# Designing a nanobody against an MqsR family toxin

The target is an MqsR family toxin from a type II toxin-antitoxin system of Gammaproteobacteria.

Target sequence: MPYYSLETIHEVAKDENKIFLSRLAQRDASNLGYTKKDIAACLKELNNSNFINTQKYNRIVMDAYRISCQVSSGNRDDIYIKLKLTSEYKVVISLGSFHLSR

Starting nanobody, numbered sequentially along the chain: QVQLQESGGGLVQAGGSLRLSCTASGRSISIFAMGWFRQAPGKDREFVAAISGSGSYTDNAGSVKGRFTISRDNAKNTVYLQMNSLKPEDTAVYYCAAVTALRGPTVDDVLYWGQGTQVTVSS

In silico complex, binder last:
Amino acid sequence: MPYYSLETIHEVAKDENKIFLSRLAQRDASNLGYTKKDIAACLKELNNSNFINTQKYNRIVMDAYRISCQVSSGNRDDIYIKLKLTSEYKVVISLGSFHLSR
Amino acid sequence: QVQLQESGGGLVQAGGSLRLSCTASGRSISIFAMGWFRQAPGKDREFVAAISGSGSYTDNAGSVKGRFTISRDNAKNTVYLQMNSLKPEDTAVYYCAAVTALRGPTVDDVLYWGQGTQVTVSS
């Protein structure tokens, strides 16, 4: 069972401007050819069967997922996603990881 | 952009029951997970119960498990807390909240707070 609400993740992902990536996640996504639009599409497909675990340290909680994502060019990749929902300012999705699952 | 208003608090005898309501305005809460928190005098605000946007998943703090039931009616933009078998230890201000998390959310997971309603359980 994910820590963060999947229903809220799906709604927030409808607006790609509410998706923020760490520098590492942005670099990895760019190297794989994923646009913010592609990432939003992948996030909207997340479900309970993709959930791996919840990772906690100090005050940071993130959910980890493995999912088959499609890049604009048509290939599918097995992607490891680590994310949280931020409540401090505005509801947004923060991606800590977006890289090949292997 | 969401205002939350609790109602239904009051004075009740130990062993009794009370139902809290929380009505949202400003926008629909159907996409938000919702929860109840409480704050007893001199203590920190603590998690009580959470419910998913659809209502398909609920979680309760161990201290209230089996006694309190969270529910929602999205058509009425309202969340409820049915409190049964009340104890003096349940005396607190109860807060409705919109939350980002479903498994034991903390105050750090709260998007919007309600105003609070006092529940007092007499022995």

Every structure and every statement about binding here comes from computational prediction, not measurement.

1. The first variant makes the replacement R103Y in CDR3. The nanobody's Arg103 hydrogen bonds to the backbone of the target's Met1 and Pro2, rests against Met1 and Tyr3, and also hydrogen bonds to Thr54. Predicted binding is much weaker, and the starting design stays as the parent, the best design so far. With tyrosine, the model finds no reliable way to place the nanobody. A rigid ring with one hydroxyl probably cannot stand in for arginine's long reach and fan of hydrogen bond donors.

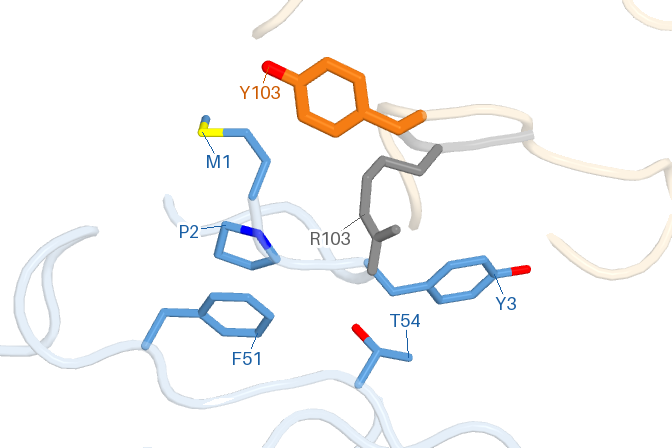
R103Y near the target's Met1, Pro2, Tyr3 and Thr54, with the old side chain in gray, the new one in orange and target residues in blue. In every panel, a dashed line is a polar contact in that particular model; some don't hold up in repeat predictions, and the text doesn't count them.

2. Next comes I31P in CDR1, where Ile31 meets a target helix, hydrogen bonding through its backbone to Thr8 and leaning on Glu11. Predicted affinity rises, and this variant becomes the parent. Pro31 keeps those contacts and adds a hydrogen bond between its backbone and that of Thr8. The nanobody's Phe32 and Leu111 now touch the target's Tyr89, while Leu111 leaves Val91 and the nanobody's Asp108 loses a hydrogen bond to Ser87. Proline restricts backbone motion, so it may hold CDR1 in a shape that suits the helix.

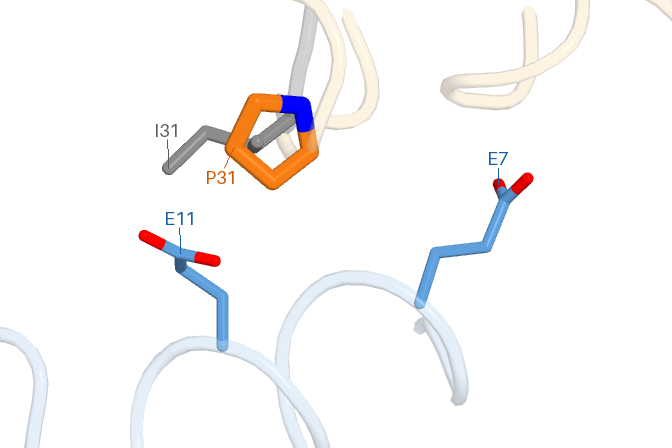
I31P beside the target's Glu7 and Glu11.

3. F32R/S52G changes CDR1 and CDR2 together. Phe32 lies against the target's Tyr89, whereas Ser52 only grazes Glu7. The pair is predicted to be very damaging and is dropped. Arg32 merely brushes the target's Thr8 and Val91, and Gly52 stays at the fringe of Glu7. Pro31 loses a hydrogen bond to Thr8 and its packing on Glu11, and the parent's salt bridge from nanobody Arg27 to Glu11 disappears. These losses hint that CDR1 is unsettled by a charge in place of a nonpolar ring, though either replacement could contribute.

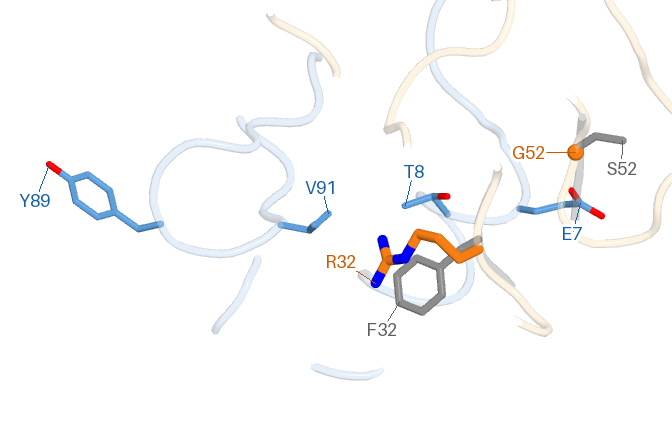
F32R/S52G with the target's Glu7, Thr8, Tyr89 and Val91.

4. A101T/D109F alters two CDR3 residues that share a partner. Both Ala101 and Asp109 sit against the target's Tyr3, and Asp109 also hydrogen bonds to it. This variant is expected to be a far weaker binder, so the parent stands. No trustworthy complex emerges. Threonine adds a branch and phenylalanine trades a hydrogen bond acceptor for a bulky ring, so either could disturb the fit around Tyr3.

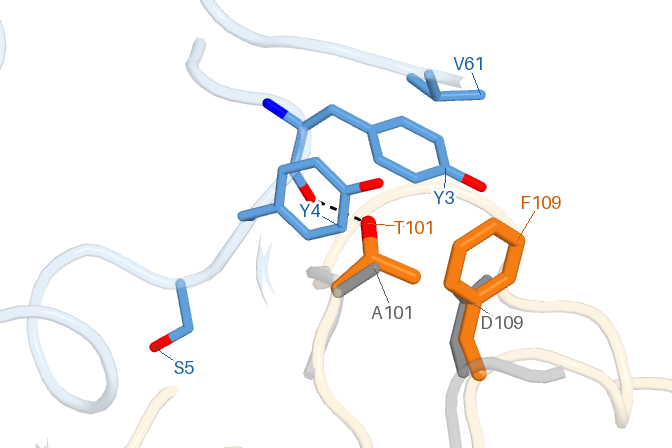
A101T/D109F near the target's Tyr3, Tyr4, Ser5 and Val61.

5. In S52F/L102S, the lightly engaged Ser52 changes along with Leu102 of CDR3. Leu102 pairs backbone to backbone with the target's Tyr3 and packs against Ser5. Predicted affinity falls sharply, and neither replacement is kept. The model cannot settle on a binding arrangement. Serine could still make the backbone bond but offers little packing surface, while phenylalanine may be too large beside the target's Glu7. Their effects cannot be separated.

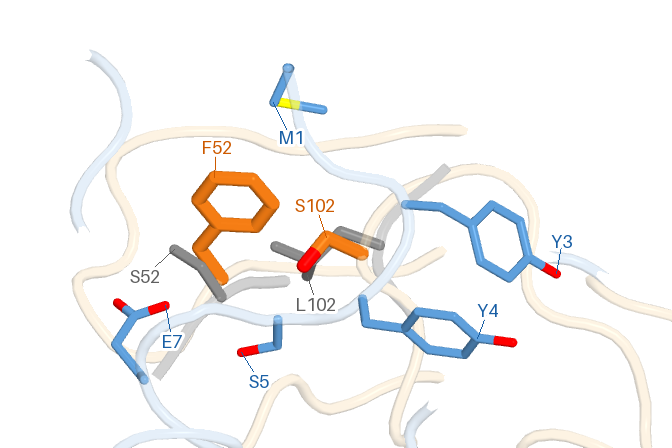
S52F/L102S with the target's Met1, Tyr3, Tyr4, Ser5 and Glu7.

6. A101V acts alone on the alanine whose methyl group touches the target's Tyr3. It ranks far worse than the parent and is discarded. Again there is no dependable placement, although valine is only modestly larger and also nonpolar. The nanobody residues on either side, Thr100 and Leu102, both hydrogen bond to the target's backbone, so a branched side chain between them may push the chains apart. The similarly shaped threonine could have done the same in variant 4.

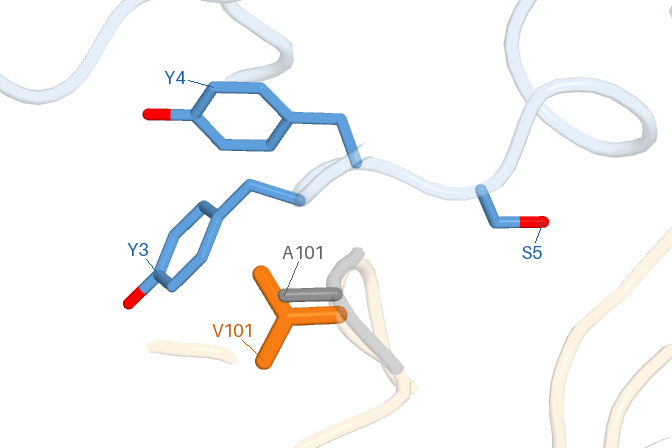
A101V beside the target's Tyr3, Tyr4 and Ser5.

7. F32L/G104D replaces the CDR1 ring that rests on the target's Tyr89 and a CDR3 glycine that hardly reaches Tyr3. Predicted binding is stronger, and both replacements pass into the new parent. Leu32 still packs against Tyr89, and the nanobody's Arg27 gains a hydrogen bond to that tyrosine. Asp104 is as peripheral as the glycine was. The contacts suggest that a smaller nonpolar residue at 32 lets CDR1 settle more comfortably, but this pair alone cannot assign the credit.

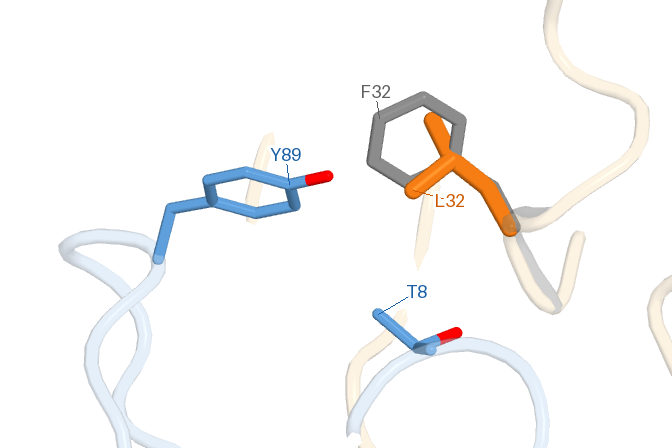
F32L with the target's Thr8 and Tyr89.

8. T100V swaps a hydroxyl for a methyl group in CDR3. Thr100 bonds backbone to backbone with the target's Ser5 and touches Leu85. The replacement is predicted to be tolerated, with no clear gain, so threonine stays. Val100 preserves both interactions and also reaches the target's Tyr4. The two side chains have nearly the same shape, which suggests that shape and backbone position matter more here than the hydroxyl.

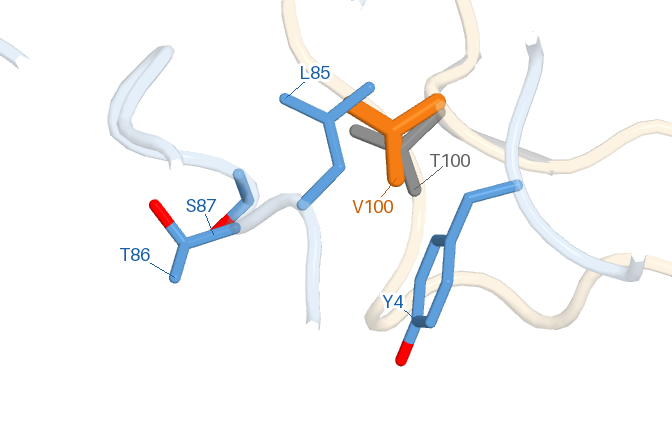
T100V among the target's Tyr4, Leu85, Thr86 and Ser87.

9. A33T/G53T enlarges two small residues. Ala33 in CDR1 skims the target's Ser5 and Thr8, and Gly53 in CDR2 makes a backbone hydrogen bond to Glu7. The expected result is a much weaker binder, and the parent is unchanged. The prediction yields no convincing complex. Branched side chains may crowd the start of the target's helix, or the loss of glycine may reshape CDR2, and neither replacement can be singled out.

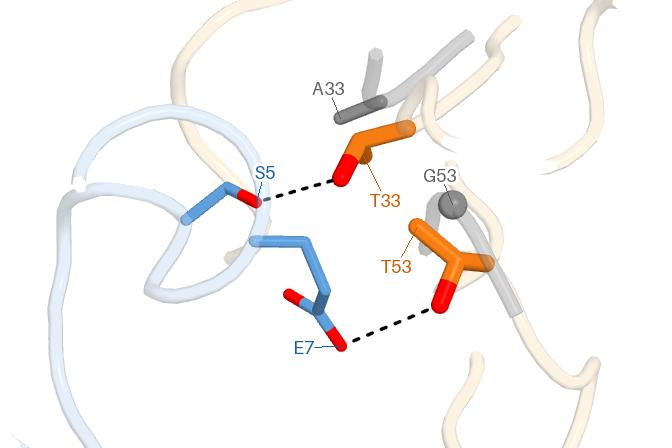
A33T/G53T near the target's Ser5 and Glu7.

10. P31I restores the original isoleucine, now next to Leu32. In the parent, Pro31 hydrogen bonds through its backbone to the target's Thr8 and rests on Glu11. Predicted affinity falls steeply, so proline is retained. Ile31 still touches Glu11, but the hydrogen bonding to Thr8 is gone, and the nanobody's Arg27 lets go of both Glu11 and Tyr89. Together with variant 2, this supports the idea that proline organizes the surrounding loop.

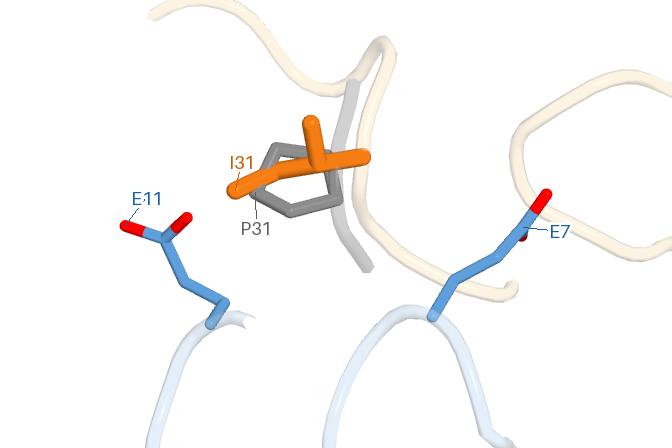
P31I beside the target's Glu7 and Glu11.

11. G53R/L111N changes the glycine bonded to the target's Glu7 and the CDR3 leucine that lies on Ser87 and Tyr89. The combination ranks much worse and is set aside. Locally it looks attractive: Arg53 keeps the backbone bond, packs on Glu7 and forms a salt bridge with Glu11, while Asn111 retains the leucine's contacts and hydrogen bonds to the Ser87 backbone. The nanobody's Thr100 and Ala101 also reach Tyr89 and Tyr4, respectively. However, its Arg27 loses Glu11 and Tyr89, and Pro31 loses its bond to the Thr8 backbone. Arg53 may be competing with Arg27 for Glu11 and displacing CDR1, although it is not tested alone.

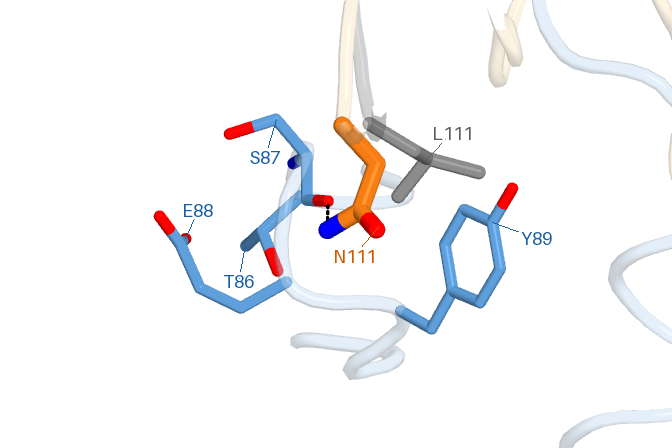
L111N with the target's Thr86, Ser87, Glu88 and Tyr89.

12. D109L puts a nonpolar side chain in place of the aspartate that both touches and hydrogen bonds to the target's Tyr3. Predicted binding is weaker, and the aspartate remains. Leu109 still packs against the tyrosine but cannot make the hydrogen bond, and the nanobody's Leu102 slips off the target's Ser5. The polar interaction probably helps position CDR3 in a way that packing alone does not.

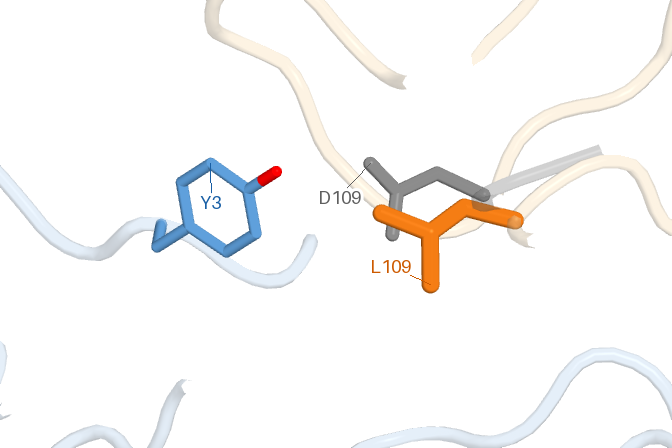
D109L beside the target's Tyr3.

13. With L32G, the CDR1 side chain resting on the target's Tyr89 is removed entirely. This is predicted to be highly damaging, and Leu32 is kept. Gly32 has no lasting contact with the target. The nanobody's Arg27 loses Glu11 and Tyr89, and Pro31 no longer bonds to the Thr8 backbone. A nonpolar side chain here seems to brace the loop, which would also fit the result with arginine in variant 3. Glycine's flexibility may add to the problem.

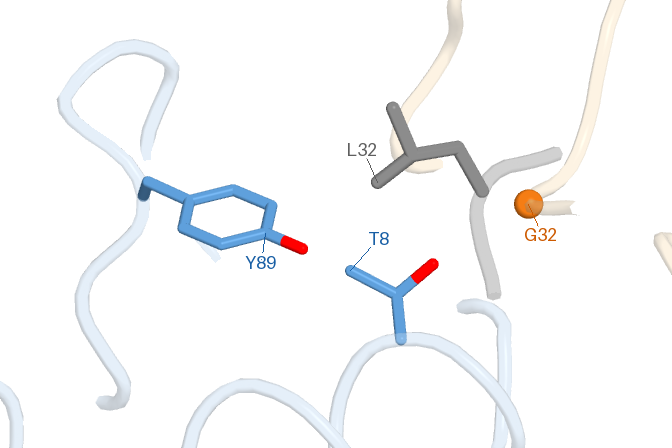
L32G near the target's Thr8 and Tyr89.

14. D104G reverses one half of variant 7, at an aspartate that makes only glancing contact with the target's Tyr3. Predicted affinity is essentially unchanged, and the parent keeps Asp104. Gly104 is just as marginal at the interface. Since this variant retains Leu32 and holds its rank without the aspartate, F32L is the likely source of the earlier gain.

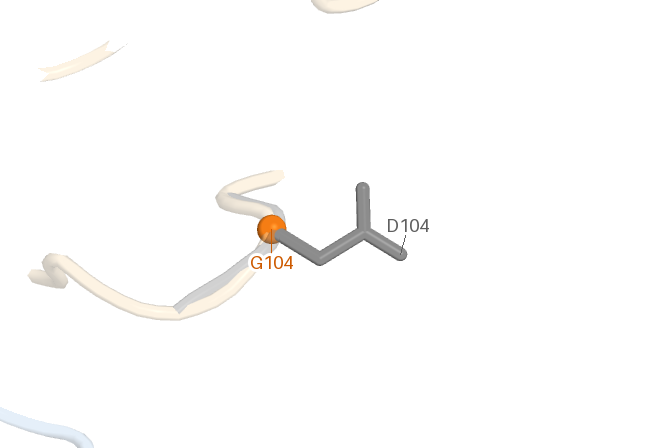
D104G, with no target residue near enough to be drawn.

15. L111S places a small polar residue where the nanobody's Leu111 packs on the target's Ser87 and Tyr89. This variant is expected to be a much stronger binder and becomes the parent. Ser111 hydrogen bonds to the Ser87 backbone and stays against Tyr89. The nanobody's Thr100 and Tyr112 now pack on Tyr89 too, while Arg27 gives up its hydrogen bond to it. Serine may suit the exposed backbone of this target loop while letting CDR3 close around the tyrosine. Asparagine made a similar bond in variant 11, where its larger size or the accompanying Arg53 may have cancelled any benefit.

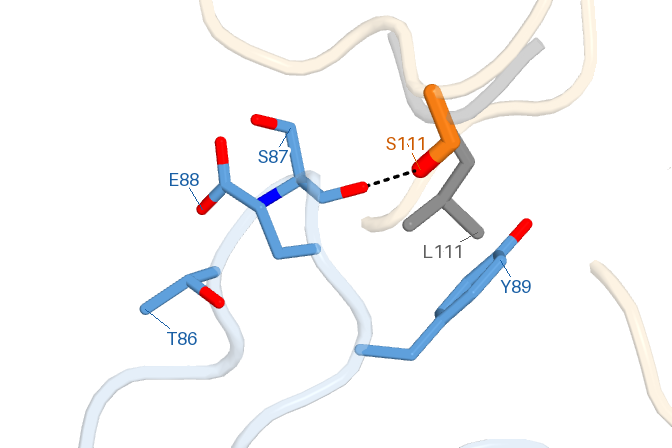
L111S with the target's Thr86, Ser87, Glu88 and Tyr89.

16. Y112A trims away the CDR3 ring that has just come to rest on the target's Tyr89. The variant ranks about level with the parent, which keeps its tyrosine. Ala112 makes no persistent contact, and the nanobody's Ser111 now packs on Ser87 instead of hydrogen bonding to its backbone. Neither the ring nor that bond appears essential, so the benefit of Ser111 may owe more to its small size, though the contacts do not settle this.

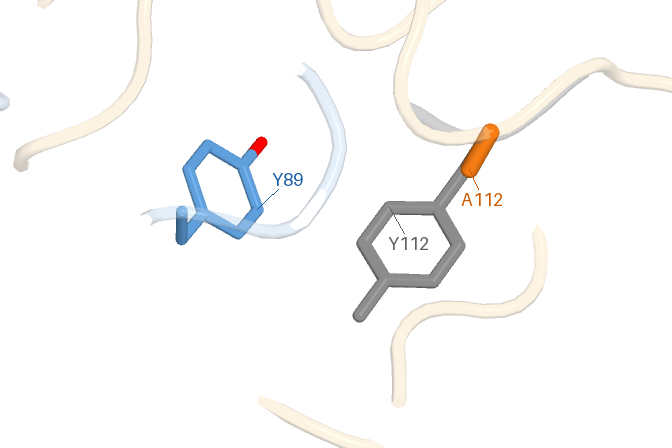
Y112A beside the target's Tyr89.

17. A101E/V110A changes the alanine against the target's Tyr3 and a CDR3 valine that only brushes Ser87. Predicted binding is far weaker, and neither replacement is adopted. No credible binding arrangement is found. Glutamate brings bulk and charge to a position where valine was already disruptive, making it the likelier cause, but a contribution from V110A cannot be excluded.

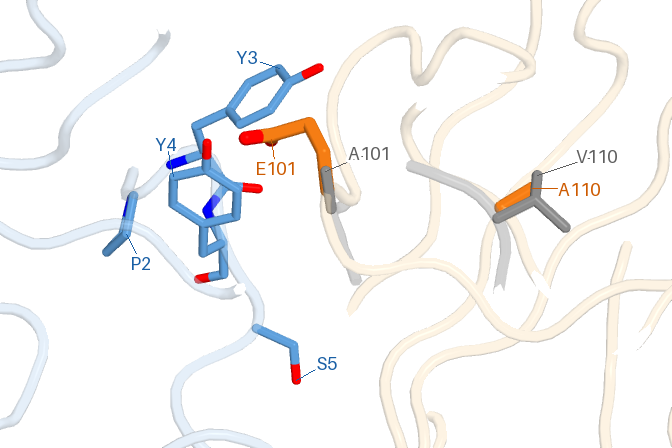
A101E/V110A laid onto the parent's pose, with the target's Pro2, Tyr3, Tyr4 and Ser5.

The best design overall is variant 15, which carries I31P/F32L/G104D/L111S. It has a confidently modelled interface and is expected to be a much stronger binder than the starting nanobody.

Final sequence: QVQLQESGGGLVQAGGSLRLSCTASGRSISPLAMGWFRQAPGKDREFVAAISGSGSYTDNAGSVKGRFTISRDNAKNTVYLQMNSLKPEDTAVYYCAAVTALRDPTVDDVSYWGQGTQVTVSS

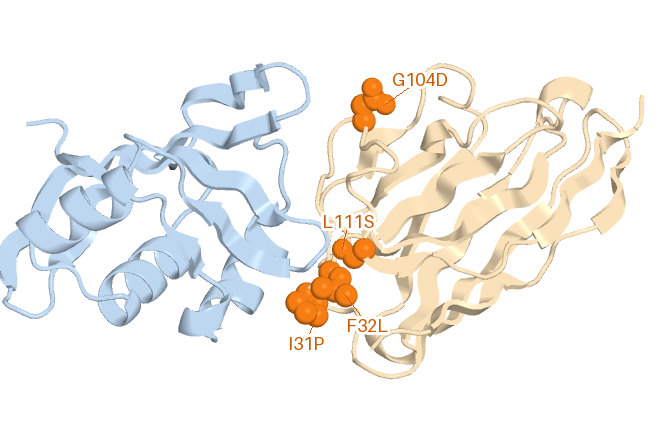
The whole final complex, with the target in pale blue, the nanobody in pale orange and the side chains that differ from the start as orange spheres.

The predictions favor a binder whose CDR3 follows the target's N-terminal segment closely. Nanobody positions 100 and 102 pair with the backbone of the target's Ser5 and Tyr3, with threonine or valine acceptable at 100 and alanine preferred at 101. Arg103 ties the target's Met1 and Pro2 to Thr54, and position 109 is best filled by a hydrogen bonding partner for Tyr3, such as aspartate.

At the target's helix, the models favor Pro31 against Thr8 and Glu11, with the nanobody's Arg27 free to pair with Glu11. In CDR2, Gly53 and Ser54 hydrogen bond to the target's Glu7. Around the target's Tyr89, the preferred nanobody residues are a medium-sized nonpolar leucine at 32 and a small serine at 111, while positions 104 and 112 accept the alternatives tried.

The predictions argue against extra bulk at nanobody position 101, tyrosine at 103, leucine at 109, and losing the proline at 31 or the side chain at 32. Changes at 33, 52 and 53 also call for caution, although they were only tried in pairs. Above all, the models favor keeping CDR1 seated on the helix and CDR3 on the N-terminal segment, even over replacements that add appealing contacts of their own.